Side-chain changes in an antibody Fv against a high-potential iron-sulfur protein

The target is the high-potential iron-sulfur protein from Burkholderiales: MEHSKISRRQLLIAPAALASSSLALAQNGPARVEEDSEQAQALGYRHDTLKVDAKKYPKHQAAQHCANCTFWQGKPNEPWAGCAMFGRKQIANAGWCQVWAKLPA

The starting Fv, numbered sequentially along each chain, is: VH: QVQLVQSGAEVKKPGASVKVSCKASGYTGNNFLMNWMRQAPGQGLEWMGWILELVGFPTYADKFQGRVTFTLDTSISTAYMELSRLRSDDTAVYYCARFALKPEDLDKAKWGQGTLVTVSS VL: DVVMTQSPLSLPVTLGQPASISCRSSQSVQGYKGLNLLHWYLQKPGQSPQLLIYLASNRQWGVPDRFSGSGSGTDFTLKISRVEAEDVGVYYCMQDFWPQRTFGQGTKLEIK

Structure prediction before any mutation:
């Protein structure tokens, strides 16, 4: 994952949300996964589980989403959090990818 | 029982590349991460990265980014690690290790036997 | 990267006596839902590493109950209640929470 190269581009994608910078947090904050990235496409990732192509991913269920996945690294209601599958880039609470795994009982 | 069988020891000159294979026998499936580690003589374990078996997508440790490539040939259940621009300090035993994705399967991790790669002039 | 620090690095133990190995991480390896993504491995002489303890405290199938793991967040311990000759080797902790997975330096357990 090439954070230094991508970080400049990602900051340009969201410049108004990042004042220039109070910004040890914003500059060091994790980038969000882009759905059109090679990584997201390889994993079938969408920010919204309801947008997943169920024909391509027949094991998908609408009740599955990142916040109830074993790899979710945030608080239950956090809108974006890290996931090991995406190199600590943030994924959406309501998102999904094909490696979704139910928490153990 | 699943076994991971790695290719044999190799001797390489500085500047060359090496490609180590890791064949999974006795089990198929793709809900695993194939990890690569190395261990220099007398030293500890060092993680090199993994490849997600389900989609063939690799993640590399920062130290090896740009020098290492992980690939899969799922038709023969074999993972490969290729390390380029070898230096003498790349001399190590290289291990593949197959770790489960799902928490209920974390106890199913398997390690290959190791492949000694010696880099010398 | 998250640094995993083991103590001690060398651990001579008398047969039948207890042993304790510490592993500390420079950042928490605990997920919000309480899972500690910290695993313990044993590498016996001449062998590949083998899993002993996963998720900080769960024994791998076939591991004797004299091995136990504990801890959370940044501070973890592996205990052997009564060391046997077969326990000789190098023990590693490994964190599996951060994207750059890292091992501790290893603790060499020997019978004195």
């Amino acid at each position: 994952m090439e954070h230094s190269k991508i970080s400049r581009r990602q900051l340009l994608i969201a410049p108004a949300a990042l004042a220039s910078s109070s910004l040890a947090l914003a500059q060091n904050g994790p980038a969000r996964v882009e759905e059109d990235s090679e990584q997201a496409q390889a994993l079938g990732y969408r920010h919204d589980t309801l947008k997943v192509d169920a024909k391509k991913y027949p094991k998908h269920q609408a009740a599955q989403h990142c916040a109830n996945c074993t790899f979710w690294q945030g608080k239950p209601n956090e809108p974006w959090a890290g996931c090991a599958m995406f190199g600590r880039k943030q994924i959406a609470n309501a998102g999904w990818c094909q490696v979704w795994a139910k928490l153990p009982a | 029982q699943v076994q991971l069988v790695q290719s044999g020891a190799e001797v390489k000159k500085p500047g060359a590349s090496v490609k180590v294979s890791c064949k999974a026998s006795g089990y198929t499936g793709n809900n695993f991460l194939m990890n690569w580690m190395r261990q220099a003589p007398g030293q500890g374990l060092e993680w090199m990265g993994w490849i997600l078996e389900l989609v063939g997508f690799p993640t590399y440790a920062d130290k090896f980014q740009g020098r290492v490539t992980f690939t899969l040939d799922t038709s023969i259940s074999t993972a490969y690690m290729e390390l380029s621009r070898l230096r003498s300090d790349d001399t190590a035993v290289y291990y593949c290790a197959r770790f489960a994705l799902k928490p209920e399967d974390l106890d199913k991790a398997k390690w290959g036997q190791g492949t000694l790669v010696t880099v010398s002039s | 990267d998250v640094v995993m620090t083991q103590s001690p690095l060398s651990l001579p133990v008398t047969l039948g006596q207890p042993a304790s190995i510490s592993c500390r991480s420079s950042q928490s390896v605990q997920g919000y839902k309480g899972l500690n993504l910290l695993h313990w491995y044993l590498q016996k002489p001449g062998q590949s590493p083998q899993l002993l303890i996963y998720l900080a405290s769960n024994r791998q199938w076939g591991v004797p109950d004299r091995f136990s793991g504990s801890g959370s967040g940044t501070d973890f311990t592996l205990k052997i209640s009564r060391v046997e000759a077969e326990d000789v080797g190098v023990y590693y902790c490994m964190q599996d929470f951060w994207p750059q997975r890292t091992f501790g330096q290893g603790t060499k357990l020997e019978i004195k």

All structures and binding effects described here are computed predictions, not laboratory measurements.

The first step is VL Pro99Phe in CDR-L3, where the proline rests against Gly87 and Arg88 in a target loop. The variant ranks higher and becomes the best design so far. Phenylalanine meets the same residues, and VL Tyr32 gains a contact with target Leu103. The broad ring probably covers the glycine backbone and the arginine's hydrocarbon stem more fully than proline can.

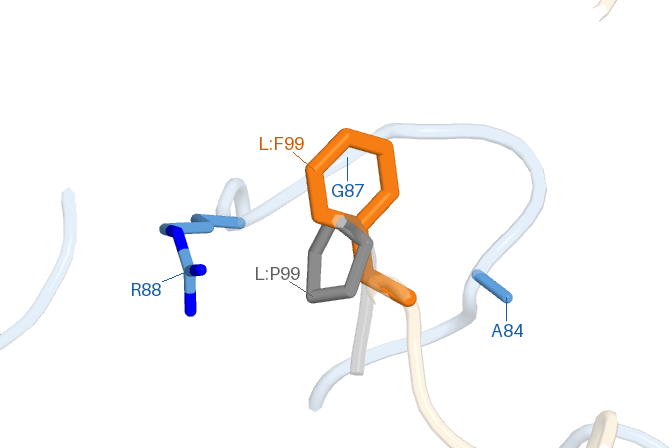
VL Pro99Phe is shown with the old side chain in gray, the new one in orange, and target Ala84, Gly87 and Arg88 in blue. Only one of the repeated predictions is pictured each time, with dashes for its possible hydrogen bonds; the description keeps to bonds found in a majority of the models.

The second step is VH Leu33Val/Val55Ile/Phe57Leu. VH Leu33, in CDR-H1, grazes target Met85. In CDR-H2, Val55 brushes target Ala42 and Gln98, while Phe57 lies on Glu38 and Gln39 of a target helix. This combination ranks lower and is dropped. Valine loses Met85, isoleucine settles on Ala42 and Leu43, and leucine trades Glu38 for Leu43. The new hydrophobic contacts apparently fail to offset the losses, though the cost cannot be assigned to one change.

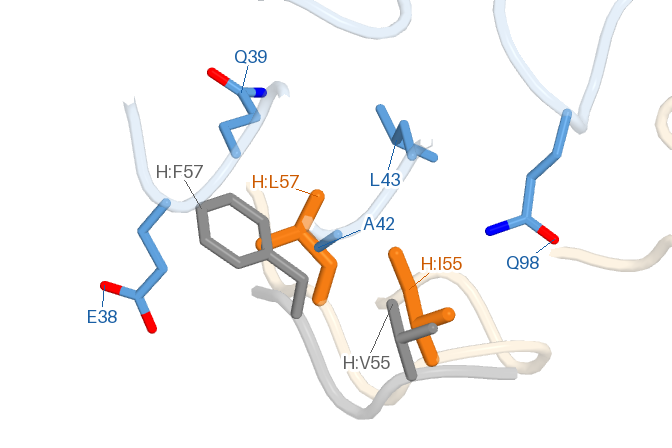
VH Val55Ile/Phe57Leu is shown with target Glu38, Gln39, Ala42, Leu43 and Gln98.

Next, VH Phe57Asn alone replaces the ring lying on target Glu38 and Gln39. The variant is predicted to bind far worse and is discarded. Asparagine keeps only a faint contact with Gln39. Although both target residues are polar, their methylene groups offer a surface that a large ring likely covers better than a short amide.

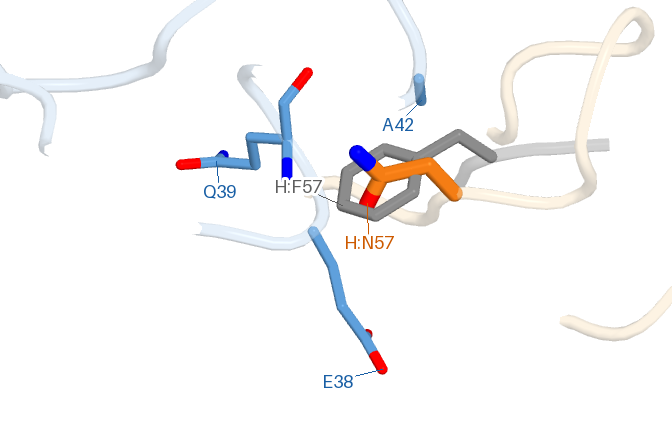
VH Phe57Asn is shown with target Glu38, Gln39 and Ala42.

VH Val55Leu lengthens the side chain that brushes target Ala42 and Gln98. It ranks far lower, so valine stays. Leucine sits against target Ala42 and Leu43, and this added packing does not explain the loss. One possibility is that a longer side chain fits beside the helix only by disturbing the placement of CDR-H2.

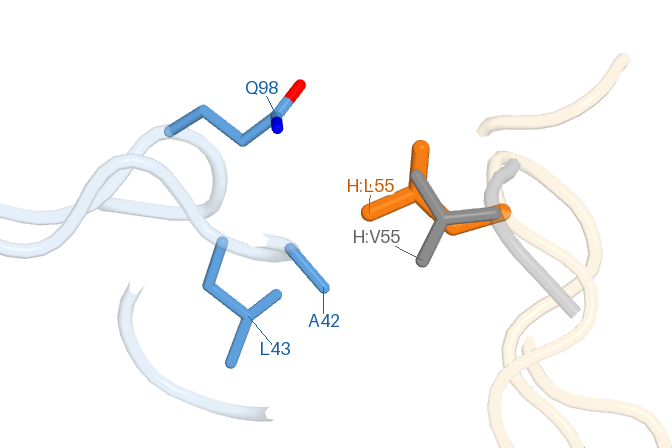
VH Val55Leu is shown with target Ala42, Leu43 and Gln98.

The fifth step pairs VH Val55Gln with VL Phe97Ile. The valine lightly touches target Ala42 and Gln98, while the CDR-L3 phenylalanine rests on target Gln73 and makes a backbone hydrogen bond to it. By the score, the pair is far inferior, and it is set aside. No reliable pose emerges, so new contacts cannot be read. Glutamine may be too long for its site, as leucine seems to be, but the VL change could also contribute.

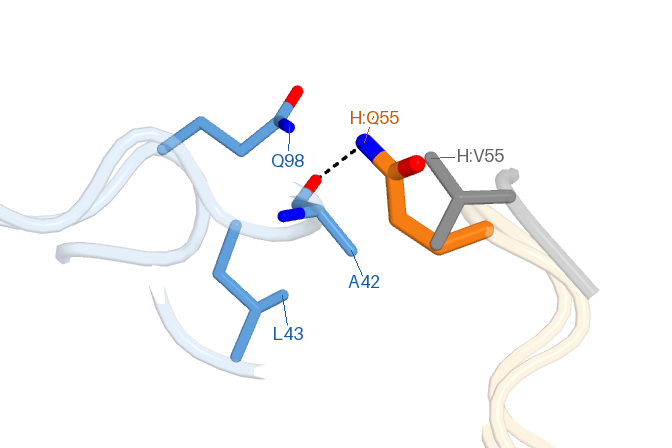
VH Val55Gln is shown with target Ala42, Leu43 and Gln98.

The sixth step combines VH Leu54Arg/Phe57Trp in CDR-H2 with VL Gly31Phe in CDR-L1. The leucine contacts target Gln98, the phenylalanine covers target Glu38 and Gln39, and the glycine has no consistent partner. The result ranks far worse and is not kept. Again the placement on the target is too uncertain to interpret. Each change adds bulk, and replacing glycine also restricts the backbone, so crowding and loop distortion are both plausible.

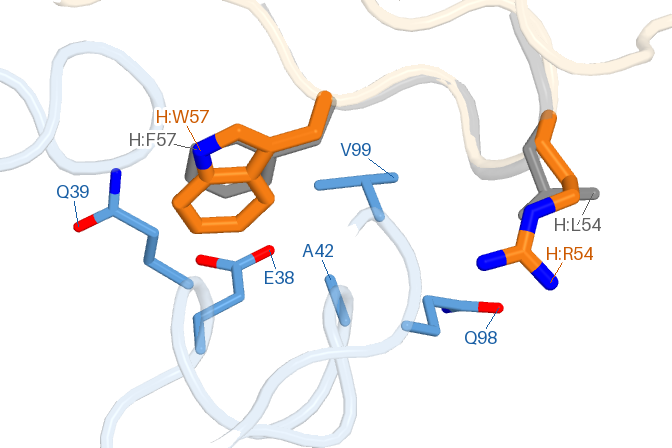
VH Leu54Arg/Phe57Trp is laid onto the earlier design's pose, beside target Glu38, Gln39, Ala42, Gln98 and Val99.

VL Trp98Tyr exchanges a CDR-L3 aromatic that only skims target Gln73 and Ala84. The ranking hardly moves, and tryptophan is retained. Tyrosine lies more firmly on Gln73 but no longer reaches Ala84, which suggests that either ring serves here.

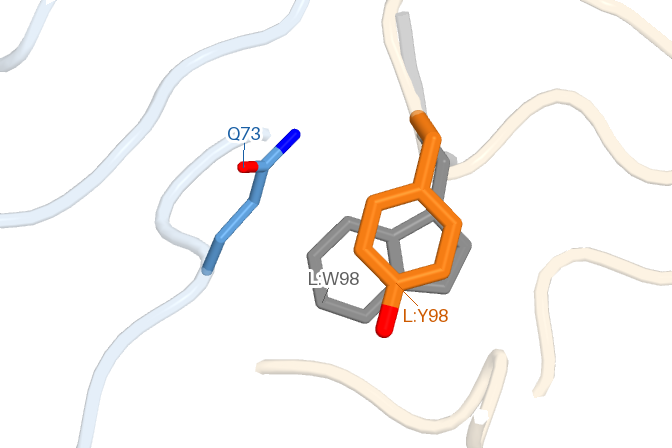
VL Trp98Tyr is shown with target Gln73.

VH Trp50Leu/Phe57Ser replaces two CDR-H2 aromatics, the tryptophan on target Ala84 and Met85 and the phenylalanine on target Glu38 and Gln39. Predicted binding is far worse, so both rings stay. Leucine finds no lasting contact and serine just reaches Gln39, although VH Leu33 now presses on Met85. Losing the phenylalanine could be enough to account for this, given the asparagine variant, so the tryptophan's own contribution remains uncertain.

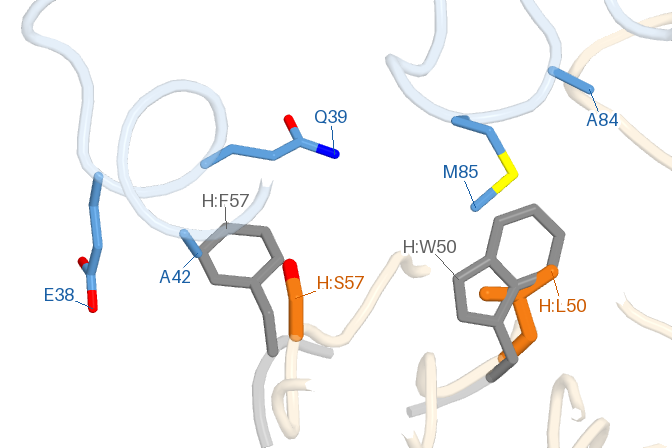
VH Trp50Leu/Phe57Ser is shown with target Glu38, Gln39, Ala42, Ala84 and Met85.

In CDR-L1, VL Leu35Val shortens a side chain that leans on target Leu103. This variant ranks about level with the best design so far, which keeps its leucine. Valine makes no stable contact with the target, so the original one probably contributes little.

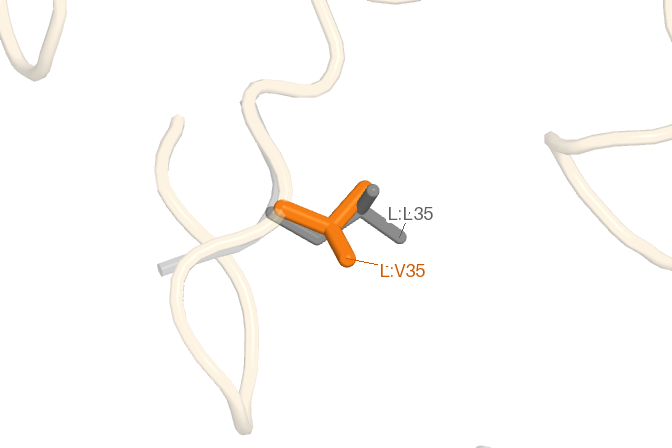
VL Leu35Val is shown with the old binder laid onto the new pose and no target residue close enough to draw.

The tenth step, VL Phe97His, alters the residue that rests on target Gln73 and shares a backbone hydrogen bond with it. Binding is predicted to be about the same, and phenylalanine remains. Histidine touches Gln73 only lightly, without the hydrogen bond, so that interaction seems dispensable.

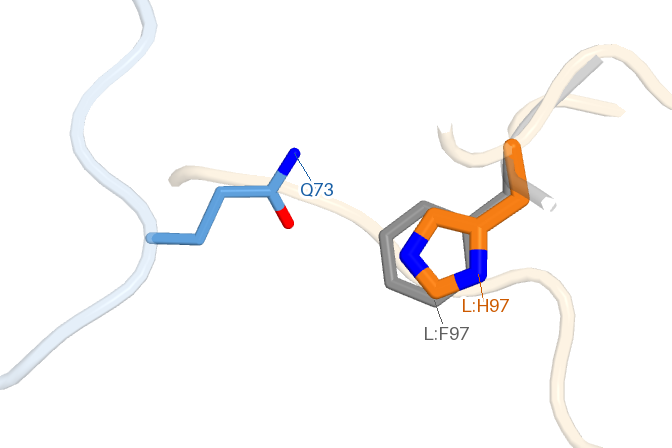
VL Phe97His is shown with target Gln73, with the old binder laid onto the new pose.

VL Gln100Pro changes a CDR-L3 residue in marginal contact with target Arg88. It ranks better and is carried forward. Proline's contact with Arg88 is just as marginal, but VH Leu33 and Val55 now sit against target Met85 and Ala42, respectively, while VL Tyr32 leaves target Leu103. The local contacts do not explain the gain. Proline restricts its backbone and may hold the loop in a favorable shape.

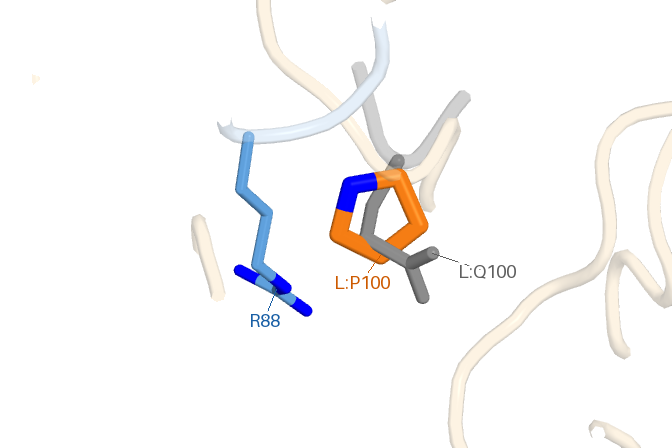
VL Gln100Pro is shown with target Arg88.

The twelfth step joins VH Leu52Ile to VL Tyr32Leu. The CDR-H2 leucine contacts target Leu43 and Val99, and the CDR-L1 tyrosine lies on target Lys75 and Pro76. Superior by the score, this variant becomes the best design so far. Isoleucine keeps Leu43 but loses Val99, while VL Leu32 moves onto target Asn68, Trp72 and Leu103. Fitting an aliphatic side chain against the hydrophobic Trp72 and Leu103 is a plausible benefit, but neither change is tested alone.

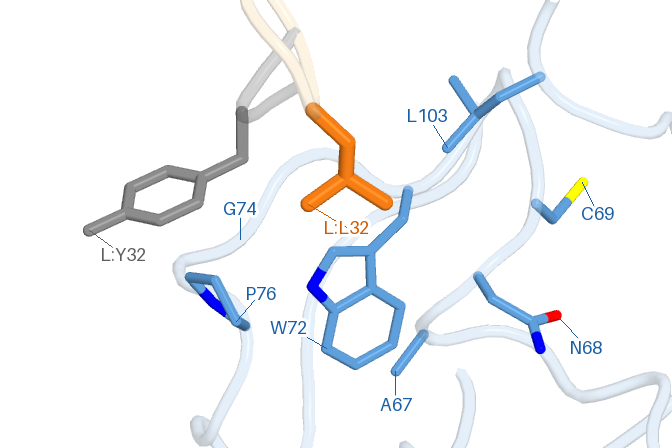
VL Tyr32Leu is shown with target residues including Asn68, Trp72, Pro76 and Leu103.

VL Leu32Val/Phe99Thr follows. The leucine contacts target Asn68, Trp72 and Leu103, and the phenylalanine by now spans target Ala84, Gly87 and Arg88. The pair ranks lower and is dropped. Valine retains Trp72 and Leu103, whereas threonine reaches only Gly87. Both smaller side chains cover less of the target, and either or both could cause the decline.

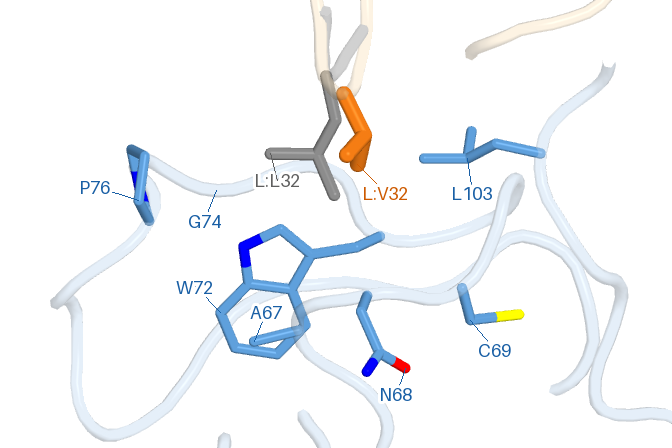
VL Leu32Val is shown with target residues including Asn68, Trp72 and Leu103.

The fourteenth step is VL Lys33His/Leu37Arg/Gln60Ala. In CDR-L1, the lysine lies along target Leu103 and the leucine grazes target Thr70, while the CDR-L2 glutamine has no regular target partner. This variant is predicted to bind better, and all three changes are kept. Histidine holds Leu103 and adds a hydrogen bond to the backbone of target Pro104. Arginine hydrogen-bonds to Thr70 and rests on target Phe71, and alanine stays out of contact. Nearby, VL Leu32 trades target Asn68 for Lys75, and VL Phe97 loses a contact with target Trp72. The new hydrogen bonds, each supported by packing, are the likeliest explanation, although the three effects cannot be separated.

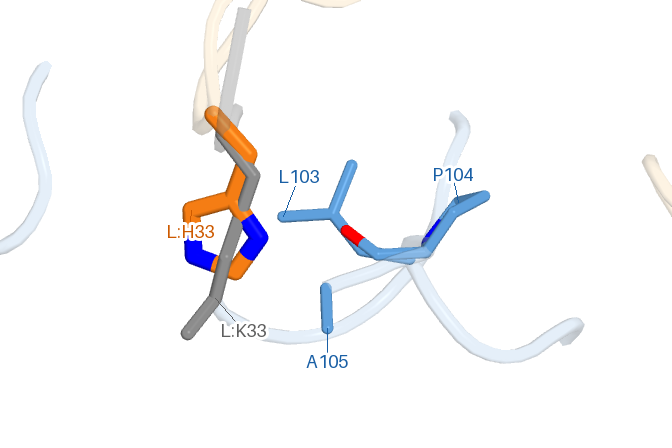
VL Lys33His is shown with target Leu103, Pro104 and Ala105.

The fifteenth step is VH Leu33Ile/Leu54Arg/Phe57Trp. The leucines contact target Met85 and Gln98, respectively, and the phenylalanine covers target Glu38, Gln39 and Ala42. The variant ranks about the same, leaving the best design so far unchanged. Isoleucine loosens the Met85 contact, arginine hydrogen-bonds to the Gln98 backbone, tryptophan covers the same helical patch, and VH Val55 gains contact with Ala42. Small gains and losses may cancel. Tolerance of arginine and tryptophan here casts suspicion on VL Gly31Phe in the sixth step, though the surrounding sequence also differs.

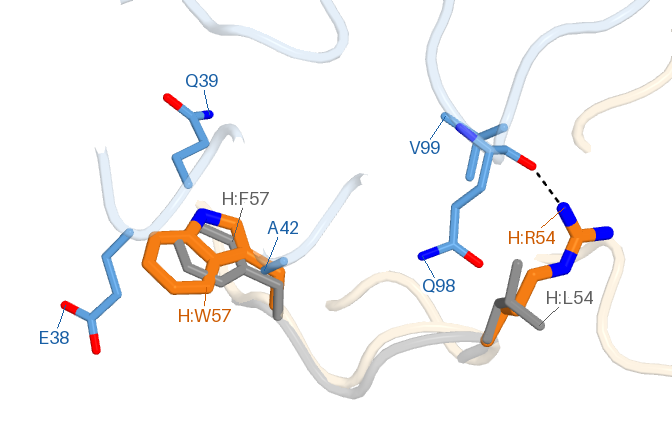
VH Leu54Arg/Phe57Trp is shown with target Glu38, Gln39, Ala42, Gln98 and Val99.

The best design overall comes from the fourteenth step and ranks far higher than the start, with a confidently predicted interface. It carries VH Leu52Ile and VL Tyr32Leu/Lys33His/Leu37Arg/Gln60Ala/Pro99Phe/Gln100Pro.

Its sequence is: VH: QVQLVQSGAEVKKPGASVKVSCKASGYTGNNFLMNWMRQAPGQGLEWMGWIIELVGFPTYADKFQGRVTFTLDTSISTAYMELSRLRSDDTAVYYCARFALKPEDLDKAKWGQGTLVTVSS VL: DVVMTQSPLSLPVTLGQPASISCRSSQSVQGLHGLNRLHWYLQKPGQSPQLLIYLASNRAWGVPDRFSGSGSGTDFTLKISRVEAEDVGVYYCMQDFWFPRTFGQGTKLEIK

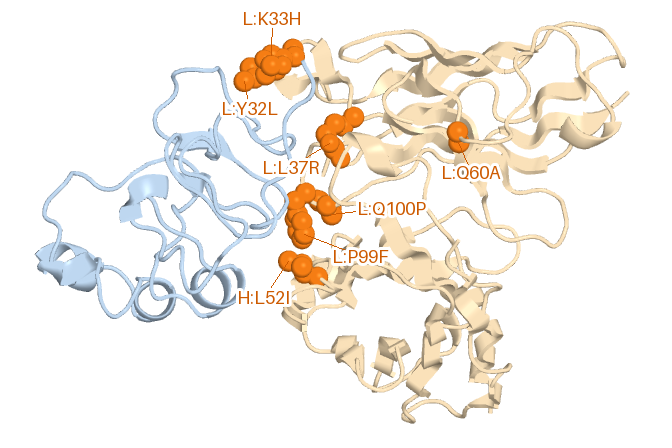
The whole final complex is shown with the target in pale blue, the binder in pale orange, and side chains that differ from the start as orange spheres.

Against this target, the predictions favor a large aromatic at VH position 57, over the target helix at Glu38, Gln39 and Ala42, with a compact valine at VH position 55. Hydrophobic side chains carry much of the remaining VH interface: Leu33 and Trp50 meet target Met85, Ile52 meets target Leu43, and Leu54 meets target Gln98. In CDR-H3, which is never varied, VH Leu101 contacts target Phe71, Met85 and Val99, and VH Pro103 contacts target Thr70 and Pro104.

In VL, the predictions favor Phe99 over target Ala84, Gly87 and Arg88, followed by VL Pro100, each supported by a single change. Target Arg88 also forms modelled salt bridges with the untested framework residues VH Asp62 and VL Asp1. Evidence from combined changes favors VL Leu32 against target Trp72 and Leu103, and side chains that both pack and donate hydrogen bonds at VL positions 33 and 37. VL positions 35, 97 and 98 each tolerate a related residue. The changes to avoid are a small polar residue at VH position 57, a longer side chain at VH position 55 and, less certainly, bulk at VL position 31 or smaller residues at VH position 50 and VL positions 32 and 99.